# Designing a minibinder against a bacterial DUF1440 domain-containing protein

Target, a DUF1440 domain-containing protein: MATRVRTRDGVGRDLLKGAVAGAVATFVMGKITTYMYQHEDRQARMEEDQARGGRSAYETAAEKAASAAGTSIDRQQREQAGAAIHWALGIGAGAAYAVLRRRFHLFGSTAGTAFGTAFWAFLDEGLVPALGLTPGPRAFPWQAHARGFVGHLTFGTVTDGTLRLLDRIA

Starting binder: MAFENVDREELERLADKSMNAIMADKYITGGRLSPEEVRAFREFYDVMRDKYGLTPEEMLEYTREYFGYFLHDRFEDFLDELEAAQ

Backbone model:
Amino acid sequence: MATRVRTRDGVGRDLLKGAVAGAVATFVMGKITTYMYQHEDRQARMEEDQARGGRSAYETAAEKAASAAGTSIDRQQREQAGAAIHWALGIGAGAAYAVLRRRFHLFGSTAGTAFGTAFWAFLDEGLVPALGLTPGPRAFPWQAHARGFVGHLTFGTVTDGTLRLLDRIA
Amino acid sequence: MAFENVDREELERLADKSMNAIMADKYITGGRLSPEEVRAFREFYDVMRDKYGLTPEEMLEYTREYFGYFLHDRFEDFLDELEAAQ
Repeated sequence: MATRVRTRDGVGRDLLKGAVAGAVATFVMGKITTYMYQHEDRQARMEEDQARGGRSAYETAAEKAASAAGTSIDRQQREQAGAAIHWALGIGAGAAYAVLRRRFHLFGSTAGTAFGTAFWAFLDEGLVPALGLTPGPRAFPWQAHARGFVGHLTFGTVTDGTLRLLDRIA
Repeated sequence: MAFENVDREELERLADKSMNAIMADKYITGGRLSPEEVRAFREFYDVMRDKYGLTPEEMLEYTREYFGYFLHDRFEDFLDELEAAQ
């Protein structure tokens, strides 16, 4: 019987543990960012909403993919696809972190904060606007950027904490 | 001059109740209204209808003008469900 004293799992177990941790982190991040949004200045919330046209970047991605496939989707389909993309990214990022934390000292030594910061900077402030999934960063109030950053720090730290717990019990 | 008899602060407080879980629940439910959203929108709808005499069309015009796309679209979903239940 394999013992829990091993210092390192195989890649398959890391990926599974990371997927679970990413799902937990996605849920917790959602609660934290919703709390922040609810306590933001109303004018900032309206500026953000108008900049997005009422769509998340994930919903815009779903619409662009449908258009590229020669089809269209209604608002319900867009929202369902956006939710699926959101969860897939969180689960995938968690799985990636589980492998990366063992290979790169920076990720493994910062309790998920370096990873969360890199994820936020690369995805939300870089790739998403570069693909036209949101307007450029200047279109958003500072509160939206702050919420995104705190949310991704939350994601990174919760992913790491959940993985450390899973390493102890599985 | 439209909506000059509406107490905007009152409607803003009612609309804020509807925002409670919207961001998180939207991604979890895939666009379905949560029970909390339905309850808050029911209160919002009842006040606009009973106190201010607004028609559903006027309610949607008001939300579009004063509350933005996200709230307007979710409230429209509420009105559609309400109409379907009649």

Every structure and every effect on binding described here is a computational prediction, not a measurement.

## Variant 1

Problem: The binder takes Gly31 to Ser in a loop and Phe67 to Val in helix 3. How does it compare with the start?

Solution: It ranks about the same, so the starting design stays. Position 31 grazes target Glu79 before and after, while Val67 keeps only a faint contact with target Met46. The pose shifts, bringing binder Asn20 against target Gln38 but costing binder Lys26 and Tyr27 some packing, changes that may cancel out.

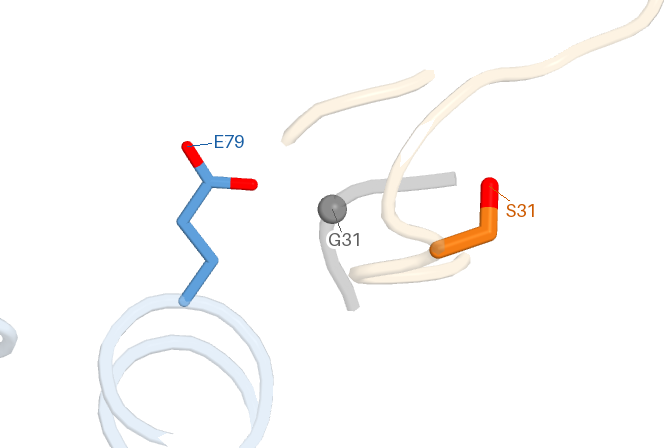
Gly31 to Ser is shown near target Glu79, with the old residue gray, the new one orange and the target blue. The close-ups each come from a single predicted structure, whose polar contacts are dashed; a bond that most other predictions lack is treated as absent in the text.

## Variant 2

Problem: What follows from pairing Gly68 to Arg, in a binder loop, with Asp73 to Tyr in helix 4?

Solution: The pair ranks lower and is dropped. Gly68 lay at the edge of target Met46 and Asp49, while Asp73 packed against target Arg75 and shared a backbone hydrogen bond with it. The variant cannot be placed reliably on the target. Crowding at 68 or lost negative charge at 73 could be responsible.

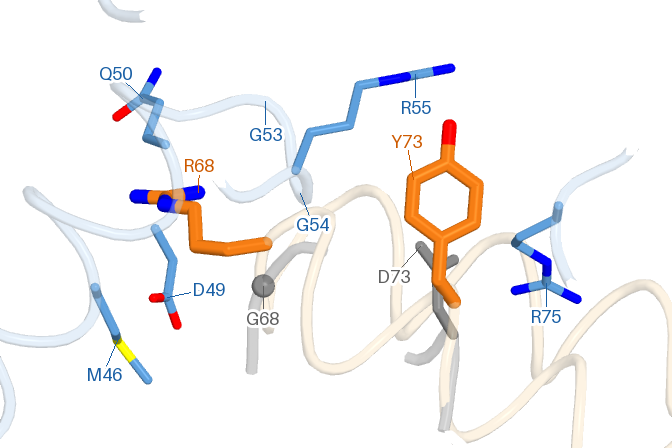
Gly68 to Arg and Asp73 to Tyr appear with target residues including Met46, Asp49 and Arg75.

## Variant 3

Problem: How does the binder fare with Tyr69 to Arg, in helix 4?

Solution: It ranks far lower. Tyr69 made a backbone hydrogen bond with target Asp49 and rested against Gln50, Gly53 and Gly54. No dependable pose emerges for arginine, but a flat ring plausibly covers this glycine-containing target loop better than a flexible, charged chain.

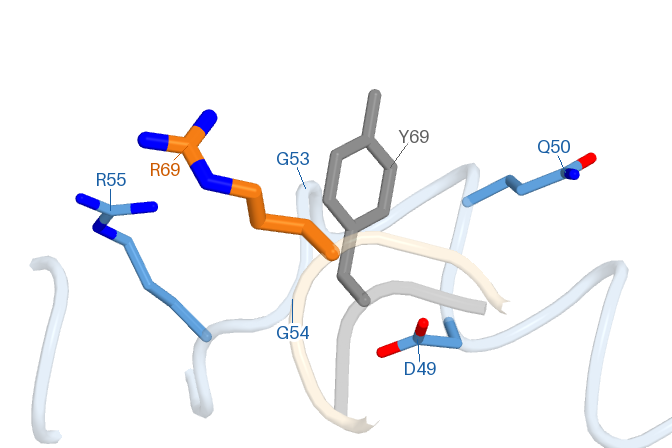
Tyr69 to Arg is shown beside target Asp49, Gln50, Gly53, Gly54 and Arg55.

## Variant 4

Problem: Tyr27 to Thr shortens a side chain in a binder loop. What is the effect?

Solution: The ranking hardly moves, and tyrosine stays. Threonine keeps the backbone hydrogen bond with target Trp87 but gives up the contacts with Ser56, Tyr58, Ala83 and His86. A new backbone hydrogen bond between binder Met23 and target Thr34 may help offset the loss.

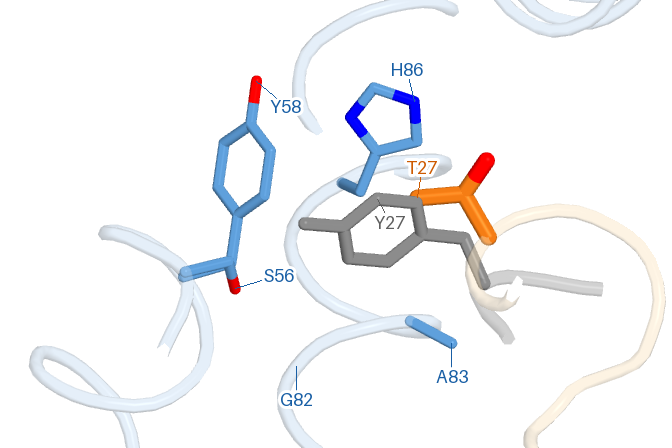
Tyr27 to Thr is drawn among target Ser56, Tyr58, Ala83 and His86.

## Variant 5

Problem: Where does Tyr69 to Met, in binder helix 4, leave the design?

Solution: Methionine ranks lower and is not kept. Its pose is too uncertain to show what remains of tyrosine's contacts with target Asp49, Gln50, Gly53 and Gly54. Since both a charged and a nonpolar flexible chain fall short, the shape of the ring may be what matters.

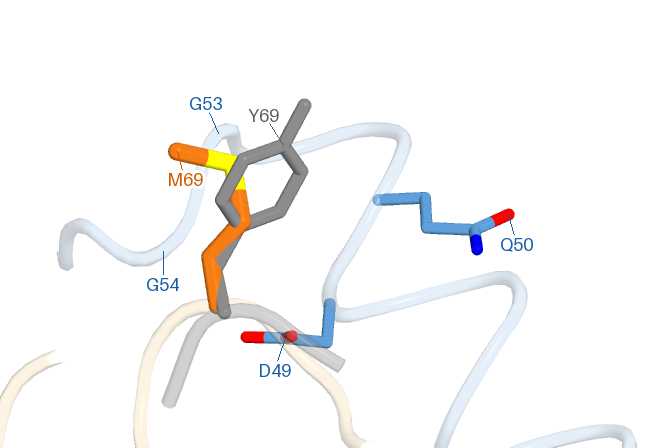
Target Asp49, Gln50, Gly53 and Gly54 accompany Tyr69 to Met.

## Variant 6

Problem: Asn20 to Asp in binder helix 1 comes together with Gly30 to Phe in a loop. How do they rank?

Solution: Far higher, making this the best design so far, and both mutations carry forward. Gly30 only skimmed the target, whereas Phe30 lies against its Ala83, Ala84 and Trp87. Asp20 keeps the backbone hydrogen bond with target Gln38 and adds packing there.

Elsewhere, binder Met23 gains a backbone hydrogen bond with target Thr34 and binder Asp73 a salt bridge with target Arg75, while binder Lys26 loses its salt bridge with target Glu59. Two alanines and a tryptophan offer a ring a natural nonpolar seat, although this variant cannot divide the credit between the mutations.

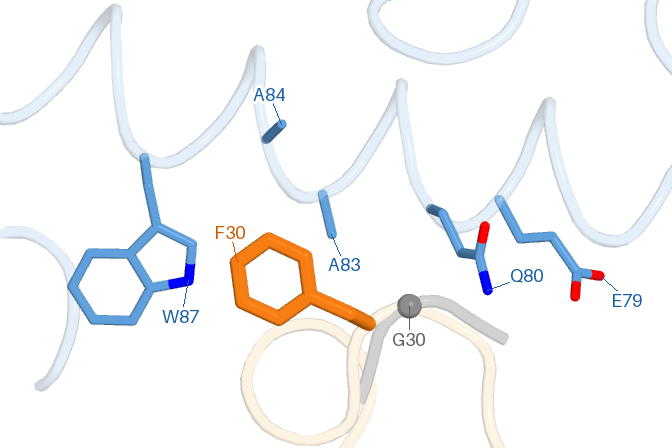
Gly30 to Phe is shown with target Glu79, Gln80, Ala83, Ala84 and Trp87.

## Variant 7

Problem: What happens when the same binder loop takes Phe30 to Trp and Gly31 to Arg?

Solution: The variant ranks far lower than the best design so far. Trp30 meets target Gln80 instead of Ala83, Ala84 and Trp87, and Arg31 finds no lasting partner. Binder Asp20, Met23 and Tyr27 also lose contacts. The larger ring may not fit the patch, though the arginine could contribute too.

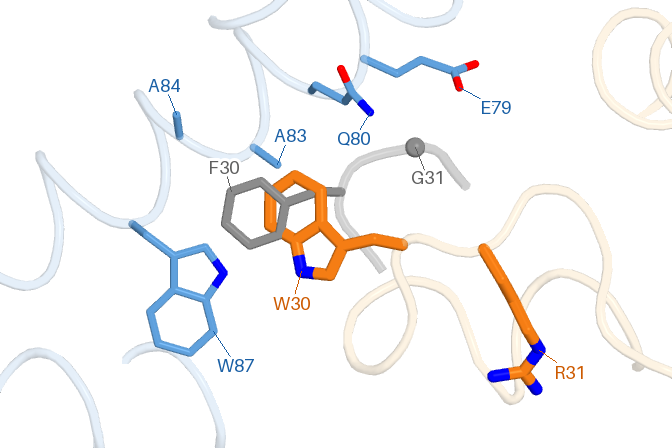
Phe30 to Trp and Gly31 to Arg appear near target Glu79, Gln80, Ala83, Ala84 and Trp87.

## Variant 8

Problem: How does the binder respond to the loop mutation Phe30 to Ile alone?

Solution: Isoleucine ranks far lower, so Phe30 remains. It reaches target Gln80 and Ala83 but misses Ala84 and Trp87, and binder Asp20, Met23 and Tyr27 again lose contacts. Being hydrophobic seems insufficient here, as a short, branched chain lacks the reach and flat face of phenylalanine.

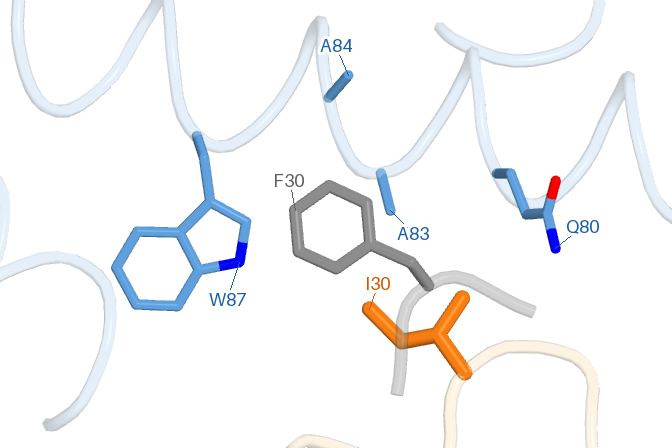
Phe30 to Ile is drawn with target Gln80, Ala83, Ala84 and Trp87.

## Variant 9

Problem: Phe67 to Leu replaces a ring in binder helix 3. Which way does the ranking go, if at all?

Solution: The variant ranks higher, and Leu67 joins the best design so far. Like phenylalanine, leucine only brushes target Arg42 and Met46, so its own contacts do not explain the gain. Binder Asp20 acquires a salt bridge with target Arg45, suggesting that the smaller side chain lets the binder settle differently.

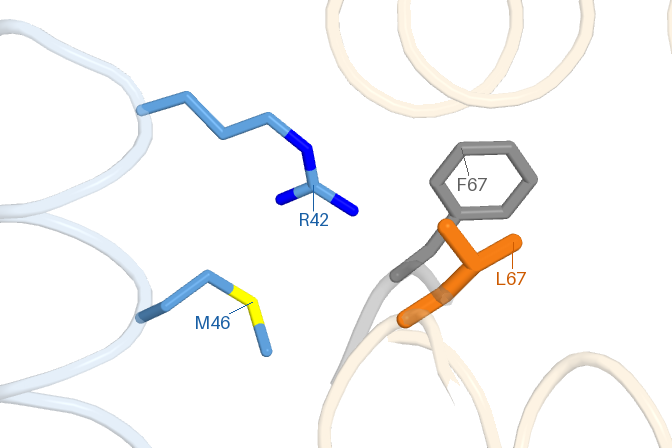
Phe67 to Leu is shown beside target Arg42 and Met46.

## Variant 10

Problem: What does Ala2 to Pro do in the loop at the binder's N-terminus?

Solution: The ranking is essentially unchanged, and the mutation is left out. Neither residue holds a contact with the target, so stiffening the backbone here probably has little bearing on the interface.

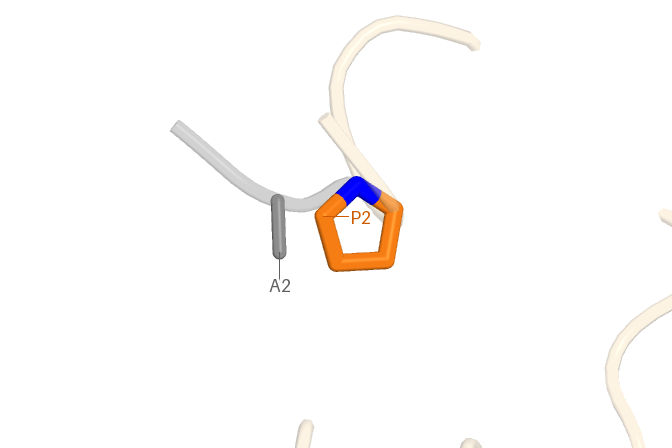
Ala2 to Pro is shown with the old binder laid onto the new pose and no target residue near enough to draw.

## Variant 11

Problem: Phe70 to Ala trims a side chain in binder helix 4 to a methyl group. What is the result?

Solution: It ranks far higher and becomes the best design so far. Alanine keeps both the backbone hydrogen bond with target Asp49 and the packing against Gly54, so neither needs the ring. The unchanged contacts leave the gain unexplained, though relief of crowding is one possibility.

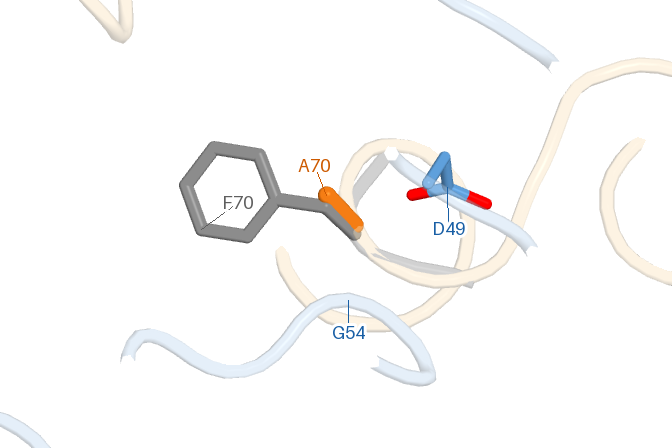
Phe70 to Ala appears with target Asp49 and Gly54.

## Variant 12

Problem: Arg74 to Lys exchanges one positive residue for another in binder helix 4. How does it compare?

Solution: Lysine ranks far lower, so Arg74 stays. Arginine formed a salt bridge with target Glu79, whereas lysine has no persistent target contact, and binder Ala70 also loses its packing against target Gly54. Arginine's longer reach and broad guanidinium group probably matter beyond the charge itself.

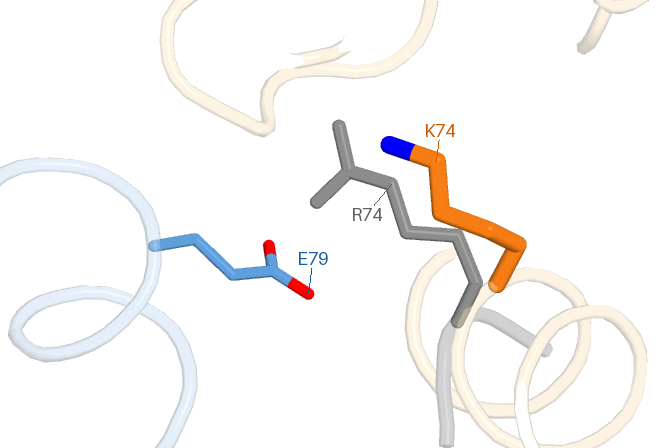
Arg74 to Lys is drawn near target Glu79.

## Variant 13

Problem: What comes of Phe30 to Lys in the binder loop?

Solution: This variant ranks far lower and is set aside. With Phe30's packing against target Ala83, Ala84 and Trp87 taken away, no trustworthy bound arrangement is predicted. A charged amine likely suits this nonpolar patch poorly, and lysine has no ring to cover it.

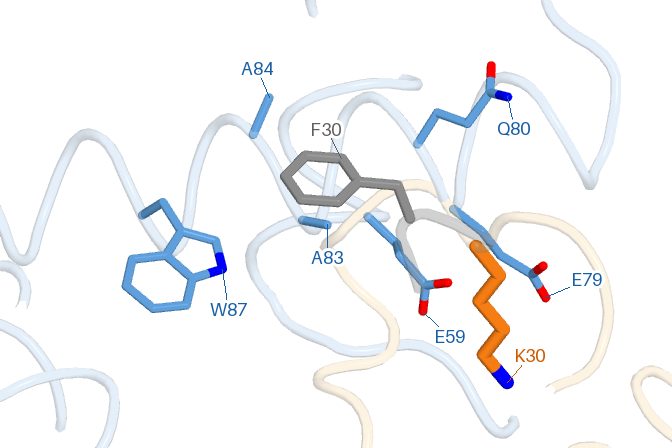
Phe30 to Lys, laid onto the earlier design's pose, is shown with target residues including Ala83, Ala84 and Trp87.

## Variant 14

Problem: The binder receives Ala15 to Gly in helix 1 and Thr29 to Gly in a loop. Where does it land?

Solution: It is roughly level with the best design so far, and neither mutation is adopted. Ala15's faint contact with target Arg42 disappears, and position 29 has no regular partner either way. Binder Lys26 regains its salt bridge with target Glu59. Both removed side chains appear peripheral.

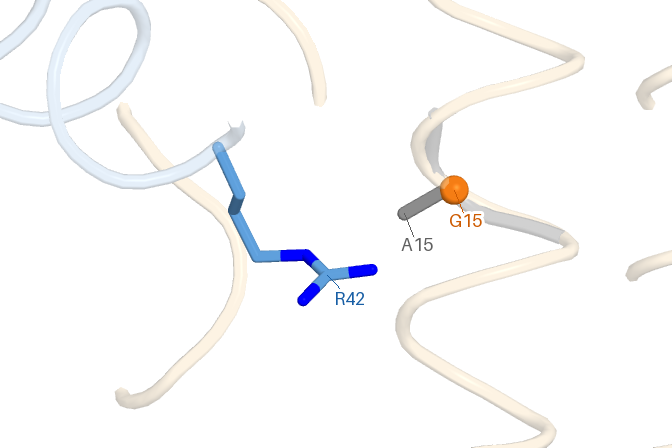
Ala15 to Gly is shown near target Arg42.

## Variant 15

Problem: The loop mutation Tyr27 to Thr is now made in a binder carrying Asp20, Phe30, Leu67 and Ala70. How does it rank?

Solution: Far lower, so tyrosine is retained. Tyr27 lay against target Tyr58, Ala83 and His86 and shared a backbone hydrogen bond with Trp87, while the threonine variant has no reliable pose. The same mutation was neutral in variant 4, so tolerance depends on the surrounding sequence. Perhaps the ring now helps position the loop carrying Phe30.

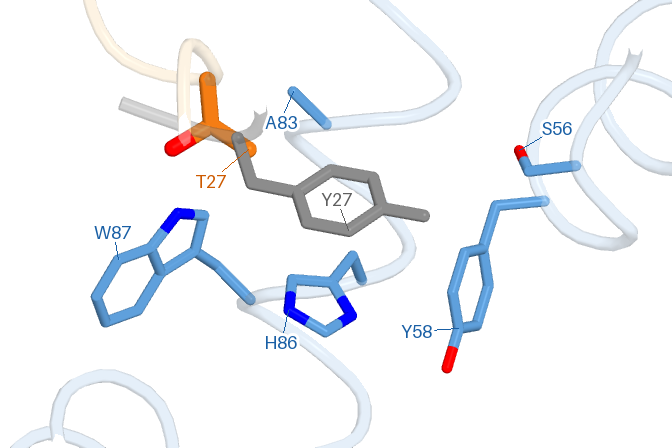
Tyr27 to Thr, laid onto the earlier design's pose, appears with target Ser56, Tyr58, Ala83, His86 and Trp87.

## Variant 16

Problem: What is the effect of Ala15 to Leu in binder helix 1?

Solution: With leucine the design ranks far lower, and Ala15 stays. The slight contact with target Arg42 is gone. Binder Asp20 and Met23 lose their backbone hydrogen bonds with target Gln38 and Thr34, and binder Ala70 leaves target Gly54, although binder Ala24 and Lys26 gain contacts. Since glycine was tolerated in variant 14, extra bulk may disturb how helix 1 sits.

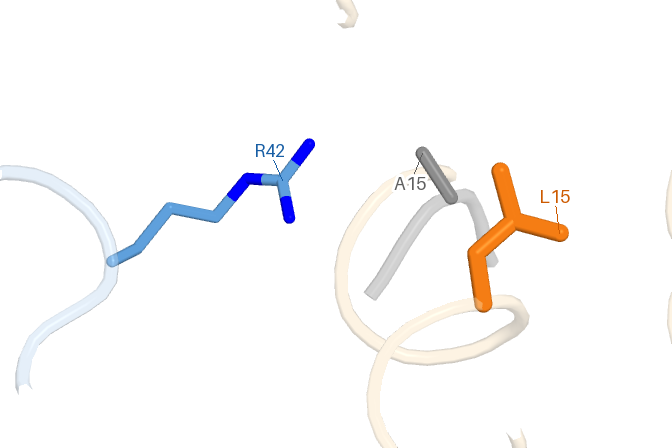
Target Arg42 is drawn alongside Ala15 to Leu.

## Variant 17

Problem: How does Glu76 to Trp, in binder helix 4, turn out?

Solution: It ranks far lower and is discarded. Tryptophan lies against target Arg75, replacing glutamate's salt bridge. Binder Asp73 also loses its bridge to that arginine, while binder Asp80 gains one. Arg75 seems better served by the original acidic partners than by an aromatic surface.

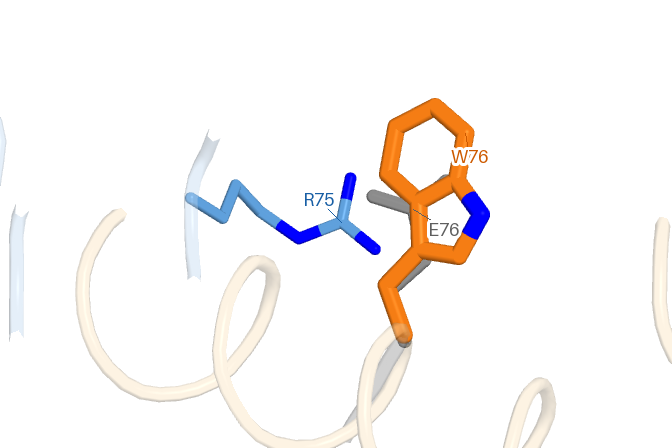
Glu76 to Trp is shown with target Arg75.

## Variant 18

Problem: What happens with Asp20 to Pro in binder helix 1?

Solution: Proline ranks far lower, leaving Asp20 in place. It still touches target Gln38 but loses the backbone hydrogen bond there and the salt bridge with Arg45. Binder Met23 also loses its bond with target Thr34, and new salt bridges from binder Asp25 and Lys26 do not appear to compensate. Proline removes the charge and, lacking an amide hydrogen, probably distorts the helix.

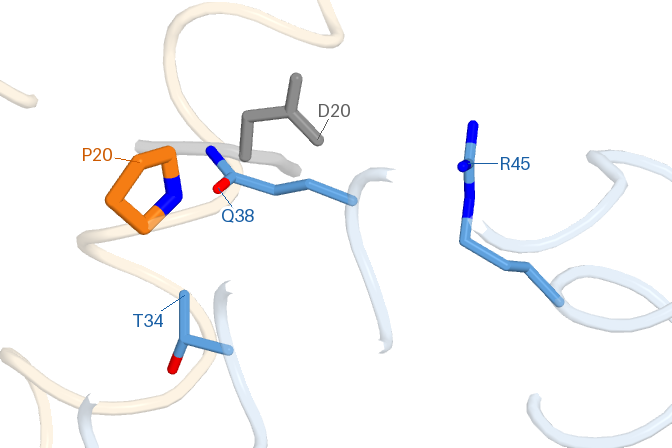
Asp20 to Pro appears with target Thr34, Gln38 and Arg45.

## The overall best design

Variant 11 ranks far higher than the start and has a confidently predicted interface. It carries Asn20 to Asp, Gly30 to Phe, Phe67 to Leu and Phe70 to Ala.

Final binder: MAFENVDREELERLADKSMDAIMADKYITFGRLSPEEVRAFREFYDVMRDKYGLTPEEMLEYTREYLGYALHDRFEDFLDELEAAQ

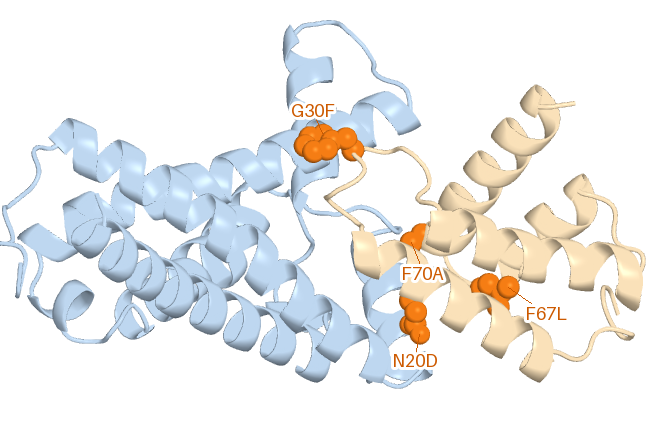
The final complex shows the target in pale blue, the binder in pale orange and the side chains that differ from the start as orange spheres.

## What this target wants from a binder

The predictions favor aromatic rings at three binder positions: Phe30 on target Ala83, Ala84 and Trp87; Tyr27, in the improved design, on target Tyr58, Ala83 and His86; and Tyr69 by target Asp49, Gln50 and Gly53.

They also favor matched charges. In binder helix 1, Asp16 and Asp20 pair with target Arg42 and Arg45, respectively. In helix 4, Asp73, Glu76 and Asp77 gather around target Arg75, while binder Arg74 reaches target Glu79.

Smaller side chains are preferred elsewhere in the binder: leucine at 67 and alanine at 70 rather than phenylalanine, and alanine at 15 rather than leucine. For predicted binding, avoid replacing the three rings, exchanging Arg74 for lysine, trading the acids facing target Arg75 for aromatics, or putting proline at binder position 20.